# Nanobody mutations against a MmcQ/YjbR family protein

The target is a MmcQ/YjbR family DNA-binding protein from a Dehalococcoidia bacterium.

Target sequence: MNEMPPLLERIQAYAAGFEGAWPDNPWDHLDPVYKLANQRIFVFTGRTEDGGATVTVKLGKEAAEEAKLLPFVITAPYIGRHGWVMATVRNEAELDIVLPWIKRSYELVAPQPRSRPRARG

Starting nanobody: QVQLQESGGGLVQPGGSLRLSCAASGSKLRILSMGWYRQVPGKERELVATISISGRINFADSARGRFTISRGNAKNTVYLQMNNLKPEDTAVYYCWSISTGGDVYSTWGQGTQVTVSS

A model of the two together, with the target as the first chain:
Amino acid sequence: MNEMPPLLERIQAYAAGFEGAWPDNPWDHLDPVYKLANQRIFVFTGRTEDGGATVTVKLGKEAAEEAKLLPFVITAPYIGRHGWVMATVRNEAELDIVLPWIKRSYELVAPQPRSRPRARG
Amino acid sequence: QVQLQESGGGLVQPGGSLRLSCAASGSKLRILSMGWYRQVPGKERELVATISISGRINFADSARGRFTISRGNAKNTVYLQMNNLKPEDTAVYYCWSISTGGDVYSTWGQGTQVTVSS
Repeated sequence: MNEMPPLLERIQAYAAGFEGAWPDNPWDHLDPVYKLANQRIFVFTGRTEDGGATVTVKLGKEAAEEAKLLPFVITAPYIGRHGWVMATVRNEAELDIVLPWIKRSYELVAPQPRSRPRARG
Repeated sequence: QVQLQESGGGLVQPGGSLRLSCAASGSKLRILSMGWYRQVPGKERELVATISISGRINFADSARGRFTISRGNAKNTVYLQMNNLKPEDTAVYYCWSISTGGDVYSTWGQGTQVTVSS
């Protein structure tokens, strides 16, 4: 018996903690996506048949190419040309890499909170 | 931003048929998947049917054999043909879609009421 929550549950809890995020499950029997205002998705969550936790996030084109150098990361189906990748997370080291990517995806997808101010030093 | 508009709901007798349609609108978006869910008040929203951009179709067991889903690709429209309707099919039917135009969107319609009663 696991003393820590399954990796997928930890990923889902992390995604749910972002301001304005809420779960949506448009593919009944699948794990949720997390979305923001204006219906934008910043992370898809899921699982493989053999127990891996999948995380699909937007990193932007350049960061996505760097991420895909990792063996547990591939081009996201259908949306990879828009800078999305899919990671299959099976251990703590991979989780530590992916959690910041969820935050990055949130930042890229979230609406700008206000007009960009003039630079102040 | 994608908007979904359902139509075709209404009152029908048991054994009757209805055809629901859902039109997606929004500039420069590509629809990856569309479908229908339904909800009876006080219960969880449940899947009815989906159709993907590649034409792959999934049905909930409760809809299989009685319902047909199809997509008008040129119109970004999805149709649900419901035959042999039963009182237990009474619900609000919601259209949903997954679409992309850089960002990826999950969008729900406002819903259309289907009532099956004698």

All structures and binding changes described here are computational predictions, not experimental observations.

## D103N, Y105D and S106L

The first variant changes the binder's CDR3 loop: D to N at position 103, Y to D at 105 and S to L at 106. D103 forms salt bridges with target R40 and K58, Y105 lies against target Q39 and R40, and S106 hydrogen-bonds to target D24, K35 and Q39.

Predicted affinity falls, so the starting sequence remains the working design. No reliable pose emerges, and the mutations' effects cannot be separated.

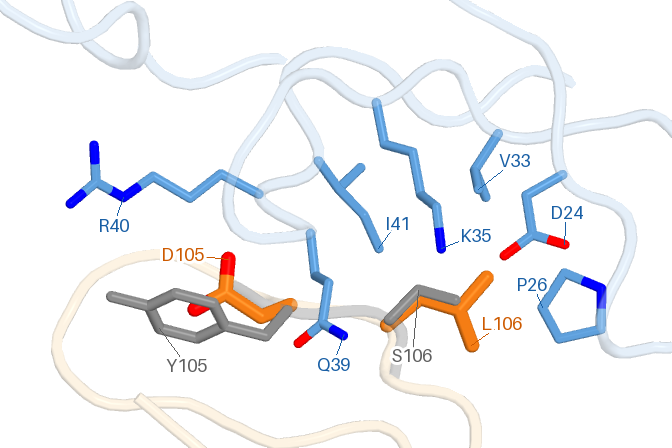
Mutations at 106 (S to L) and 105 (Y to D) on the earlier pose near target D24, Q39 and R40, with old side chains gray, new ones orange and target residues blue. Here and below, any dashes link polar atoms that lie close in one sampled model; only those that persist from model to model count as bonds in the text.

## S33D and D103F

S to D at position 33, in CDR1, accompanies D to F at position 103. S33 grazes target W27, while D103 pairs with target R40 and K58.

The combination is predicted to boost binding and becomes the working design. F103 rests against target R40 and V109, the backbone of binder G102 gains a hydrogen bond to target K58, and D33 makes no lasting contact. Aromatic packing may outweigh the lost salt bridges, though neither mutation is tested alone.

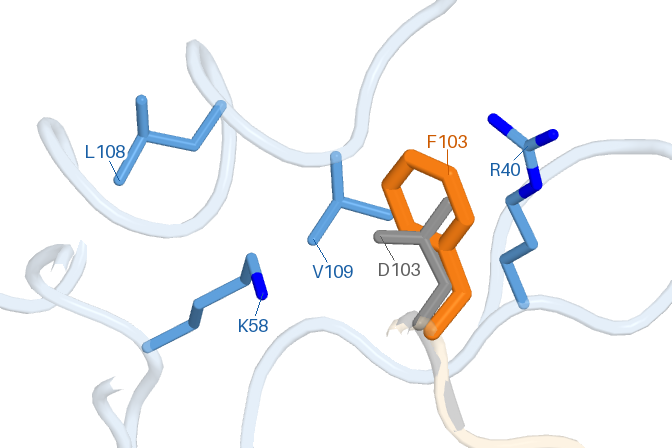
D to F at position 103, with target R40, K58 and V109.

## R30F, F103E and S106Q

This variant combines R to F at position 30, F to E at 103 and S to Q at 106. R30 brushes target Y78, F103 contacts target R40 and V109, and S106 bonds to target D24.

Predicted affinity falls sharply, and the variant is dropped. Its placement is uncertain, but restoring an acid at 103 evidently cannot rescue this combination.

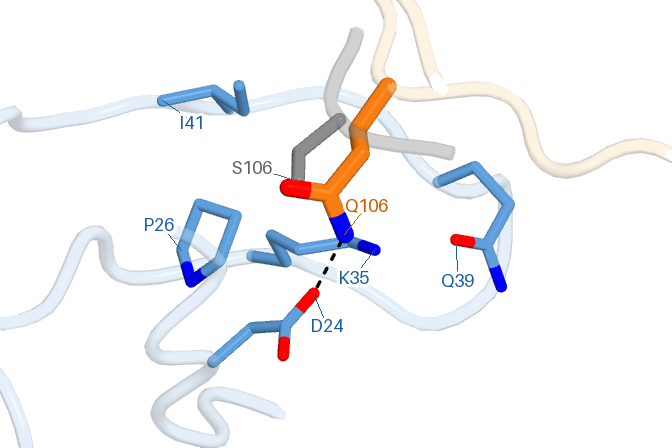
S to Q at position 106, with target D24, K35 and Q39.

## F103L

F to L at position 103 replaces the ring lying against target R40 and V109.

The mutation is predicted to diminish binding, so F103 stays. There is no dependable pose, but the result suggests that hydrophobicity alone is insufficient and the ring's size or flatness matters.

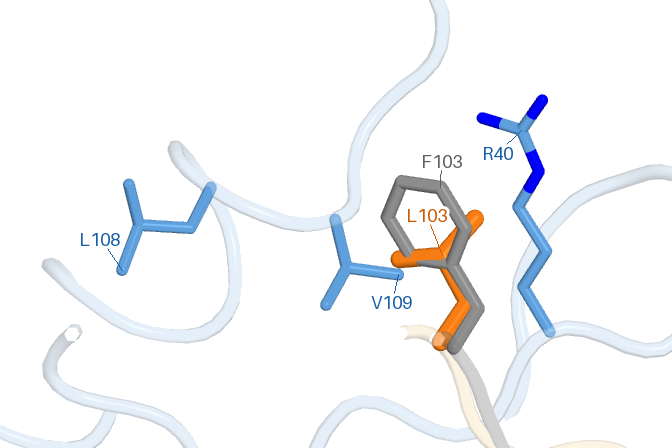
F to L at position 103, with target R40, L108 and V109.

## G102T and S106Y

G to T at position 102 is paired with S to Y at position 106. G102 bonds through its backbone to target K58, and S106 sits by target D24 and I41.

The pair is predicted to be very damaging and is discarded. With no trustworthy pose, crowding by tyrosine and loss of glycine's flexibility are only possibilities.

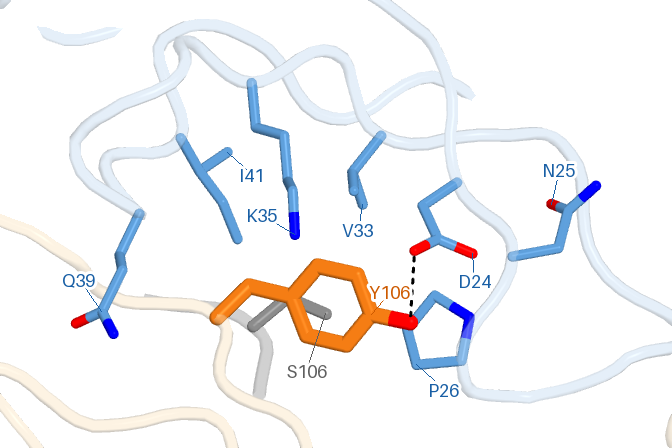
S to Y at position 106, with target D24, P26 and I41.

## F103V and S106M

Here the mutations are F to V at position 103 and S to M at position 106. F103 touches target R40 and V109, while S106 hydrogen-bonds to target D24.

Predicted affinity drops steeply, leaving the working design unchanged. The new contacts are unresolved, though valine may be too small to replace the ring.

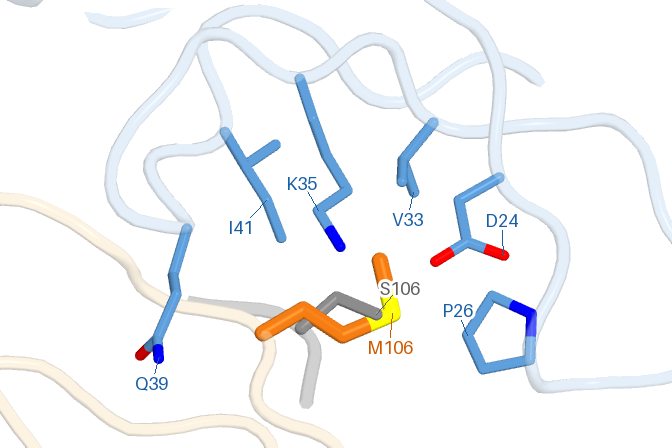
S to M at position 106, with target D24, K35 and I41.

## F103Y and Y105L

F to Y at position 103 comes with Y to L at position 105. Both original rings touch target R40, with F103 also reaching target V109 and Y105 target Q39.

This is predicted to diminish binding greatly, and neither mutation is kept. No clear pose shows whether the added hydroxyl at 103, the missing ring at 105 or both are responsible.

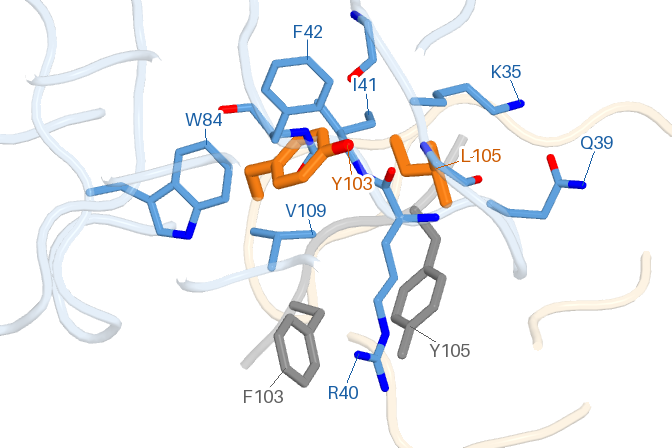
F to Y at position 103 and Y to L at 105, overlaid on the earlier pose near target Q39, R40 and V109.

## V104P

V to P at position 104 alters a residue that nestles against target F44, I79 and W84 and shares a backbone hydrogen bond with target I41.

Predicted affinity falls heavily, so V104 is retained. The pose is uncertain, but proline lacks an amide hydrogen and constrains the chain, which could disrupt the backbone pairing.

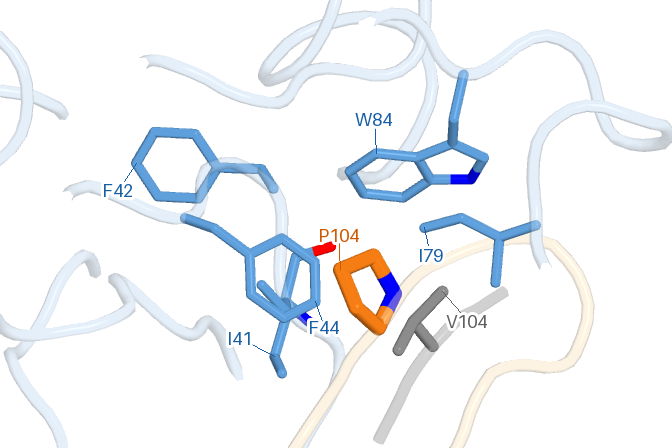
V to P at position 104, placed on the earlier pose beside target I41, F44 and W84.

## S54N, Y105H and S106M

S to N at position 54, in CDR2, joins Y to H at 105 and S to M at 106. S54 skims target Y78, Y105 leans on target Q39 and R40, and S106 bonds to target D24.

The set is predicted to be damaging and is not carried forward. Without a settled pose, contacts cannot explain the loss.

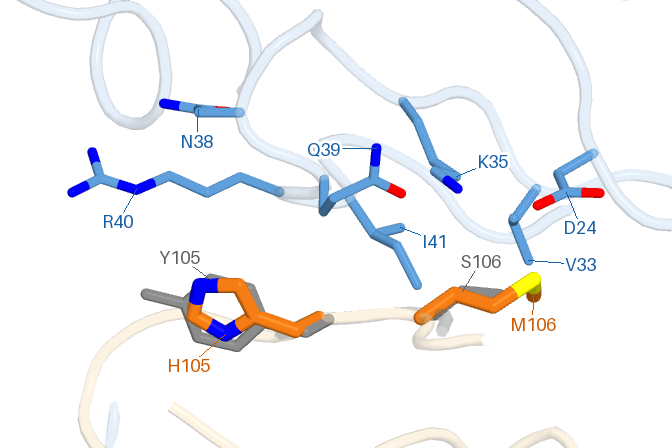
S to M at position 106 and Y to H at 105, with target D24, Q39 and R40.

## R30Y and V104G

This variant makes R to Y at position 30 and V to G at position 104. R30 only grazes target Y78, whereas V104 contacts target F44, I79 and W84.

A large fall in predicted affinity rules the pair out. No reliable structure results, but glycine would plausibly leave that hydrophobic patch uncovered and loosen the loop.

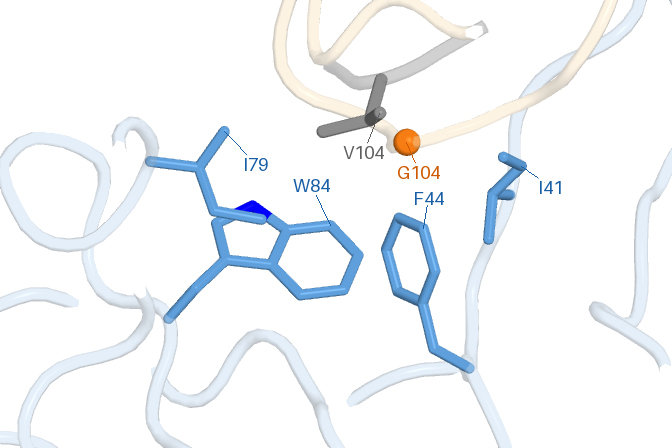
V to G at position 104, on the earlier pose with target F44, I79 and W84.

## S106L

S to L at position 106 is now made alone. The serine hydrogen-bonds to target D24, touches target I41 and uses its backbone to bond with target K35 and Q39.

The mutation is predicted to boost binding strongly and enters the working design. Leucine gives up the D24 bond, keeps both backbone bonds and packs against target D24, P26, K35 and I41. New hydrogen bonds also link binder V2 to target Q39, binder D33 to target W27, and binder Y37 to the backbone of target N25.

Leucine probably fills space that serine leaves open. The first variant also contains it, so the loss there likely reflects the accompanying mutations or the different background.

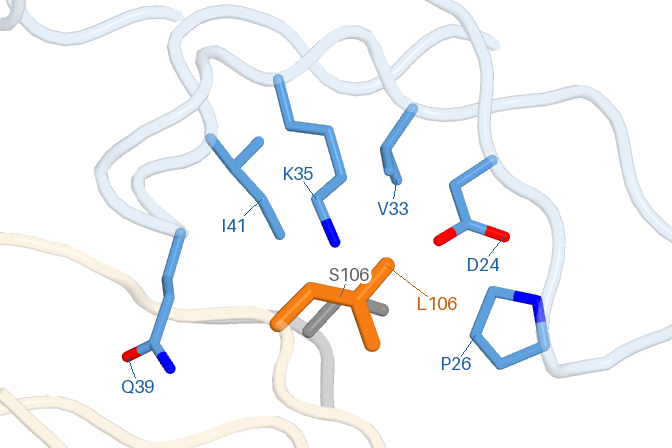
S to L at position 106, with target D24, P26, K35 and I41.

## R30E

R to E at position 30 reverses a positive CDR1 charge that lies near the similarly charged target R81.

Predicted affinity falls markedly, and R30 stays. E30 does form a salt bridge with target R81, and binder T100 gains contact with target H82. These contacts do not explain the loss, a reminder that an attractive charge pair need not improve the whole interface.

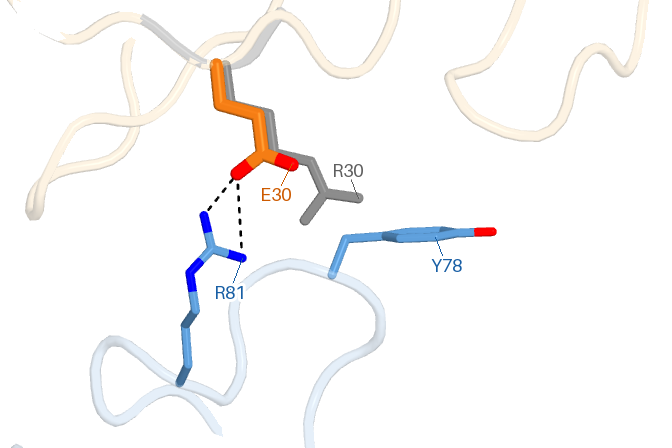
R to E at position 30, with target Y78 and R81.

## F103P and L106F

F to P at position 103 is combined with L to F at position 106. F103 now touches target R40, K58 and V109, and L106 sits among target D24, P26, K35 and I41.

The variant is predicted to be highly damaging and is set aside. Its pose is undetermined; proline may distort the loop, and phenylalanine may fit leucine's site poorly.

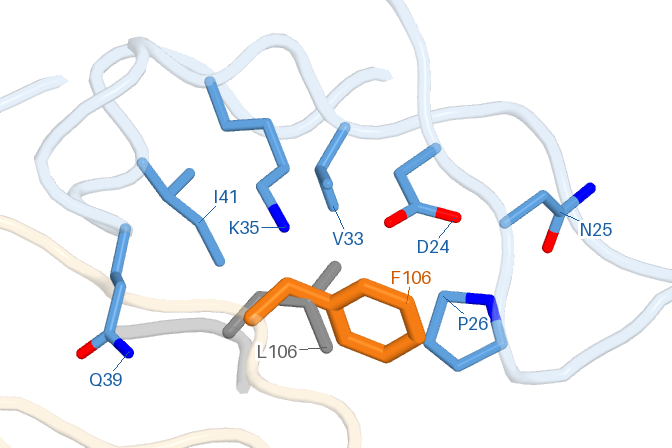
L to F at position 106, overlaid on the earlier pose near target P26, K35 and I41.

## V104D

V to D at position 104 puts an acid where valine meets target I79 and W84 and pairs with the backbone of target I41.

This is predicted to diminish binding severely, so valine remains. No dependable pose is available, but burying a charge against nonpolar side chains is a likely cost.

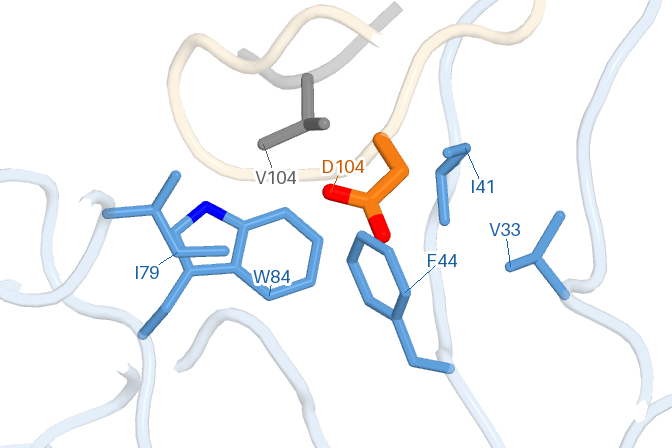
V to D at position 104, on the earlier pose among target I41, I79 and W84.

## R30G, I98W and L106W

R to G at position 30 accompanies I to W at 98 and L to W at 106. R30 lies near target R81, I98 touches target W27, and L106 contacts target D24, P26, K35 and I41.

Predicted affinity falls far below that of the working design, which is kept. The geometry is unclear, though the tryptophans may be too bulky for these sites.

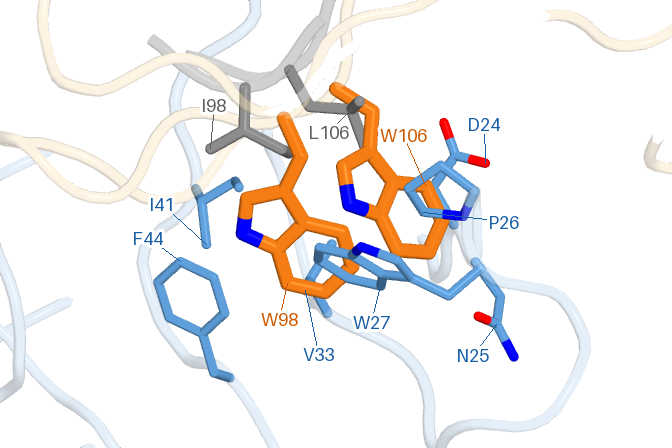
L to W at position 106 and I to W at 98, placed on the earlier pose near target P26, W27 and I41.

## L32V, T100G and G102L

The mutations are L to V at position 32, T to G at 100 and G to L at 102. L32 lightly touches target Y78 and I79, T100 rests on target I79, and the G102 backbone bonds to target K58.

Together they are predicted to be very damaging and are dropped. V32 and L102 keep their predecessors' contacts, but G100 has no stable partner. Binder V2 loses its bond to target Q39, and F103 its packing against target K58. These losses may outweigh a new bond from binder G101 to target H82 and added packing of V104 against target I41.

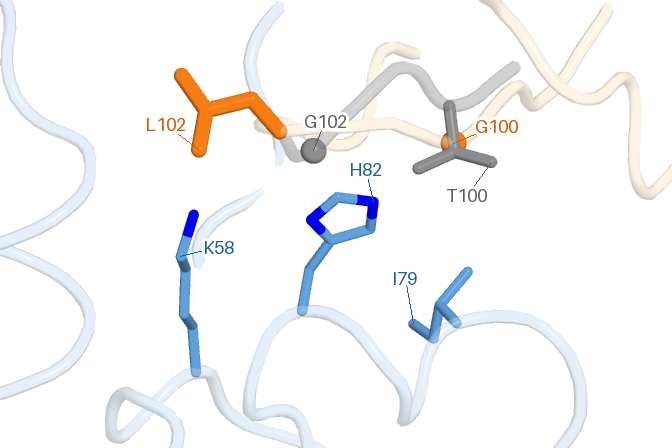
G to L at position 102 and T to G at 100, with target K58, I79 and H82.

## I98V, T100V and G102D

This variant makes I to V at position 98, T to V at 100 and G to D at 102. The original residues contact target W27, I79 and K58, respectively.

Predicted affinity rises, and all three mutations join the working design. V98 still touches target W27, V100 lies against target H82, and binder V104 gains packing against target I41. D102 only grazes target K58, without the backbone bond, and F103 also loses contact with that lysine. Better nonpolar fit or attraction between D102 and K58 may contribute, but no mutation can be credited individually.

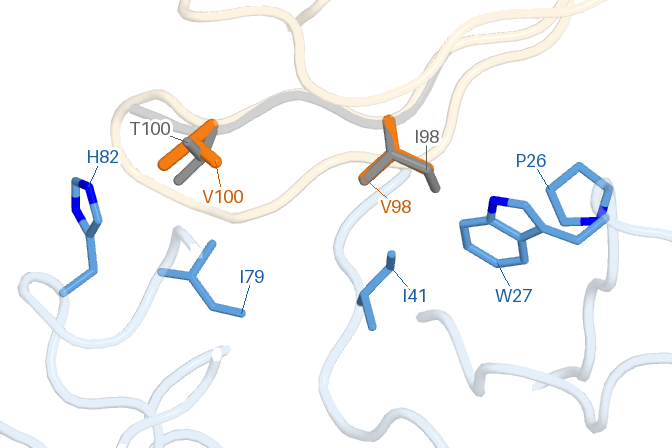
I to V at position 98 and T to V at 100, with target W27, I79 and H82.

## D33E and V104Y

D to E at position 33 comes with V to Y at position 104. D33 hydrogen-bonds to target W27, and V104 sits against target I41, F44, I79 and W84.

The pair is predicted to diminish binding sharply and is not adopted. Both new residues keep those contacts, with E33 adding packing against target W27 and Y104 a bond to the backbone of target P77. However, binder R30 loses a bond to the backbone of target Y78, and V100 leaves target H82. The larger side chains may displace neighboring loop segments.

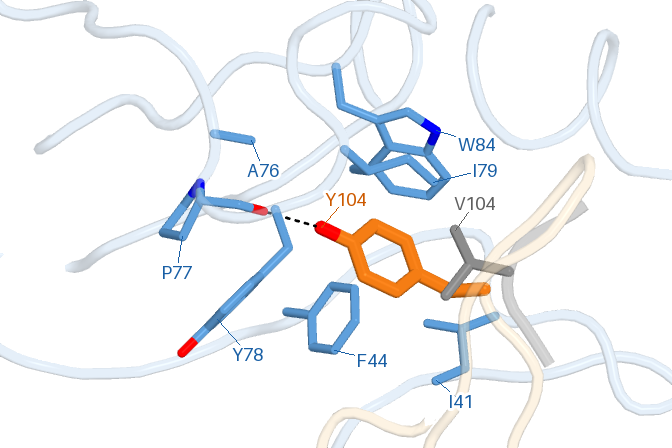
V to Y at position 104, with target F44, P77, I79 and W84.

## S33D, I98V, T100V, G102D, D103F and S106L together

The best design overall carries these six mutations, and its predicted affinity is far above that of the starting nanobody. Its interface is modelled with confidence.

Final sequence: QVQLQESGGGLVQPGGSLRLSCAASGSKLRILDMGWYRQVPGKERELVATISISGRINFADSARGRFTISRGNAKNTVYLQMNNLKPEDTAVYYCWSVSVGDFVYLTWGQGTQVTVSS

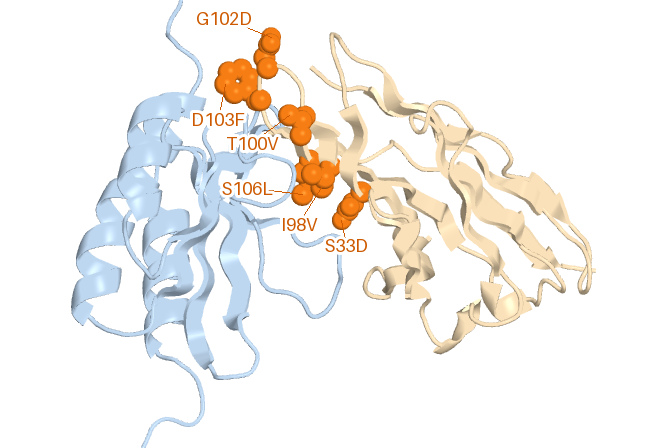
The final complex, with the target pale blue, the binder pale orange and side chains that differ from the start as orange spheres.

## What this target wants from a binder

The predictions favor an interface centered on binder positions 103 to 106, whose backbone pairs with target Q39 and I41. They prefer phenylalanine at 103 against target R40 and V109, and a compact, nonpolar valine at 104 against target F44, I79 and W84. Tyrosine stays at 105, although its replacements are only tested in combination. Leucine at 106, beside target P26 and I41, gives the clearest individual gain.

Around this core, binder Y37, W96, V98 and W108 cover the target stretch from D24 to W27, and D33 bonds to target W27. Binder V98, V100 and D102 are favored as a group, and arginine is preferred to glutamate at 30 despite nearby target R81.

The predictions argue against proline or aspartate at 104 and leucine at 103. Variants with glycine or tyrosine at 104, or an aromatic residue, methionine or glutamine at 106, also fare poorly, though always alongside other mutations. Overall, the predictions favor side chains that fit each site and preserve the backbone pairing over simply adding bulk or salt bridges.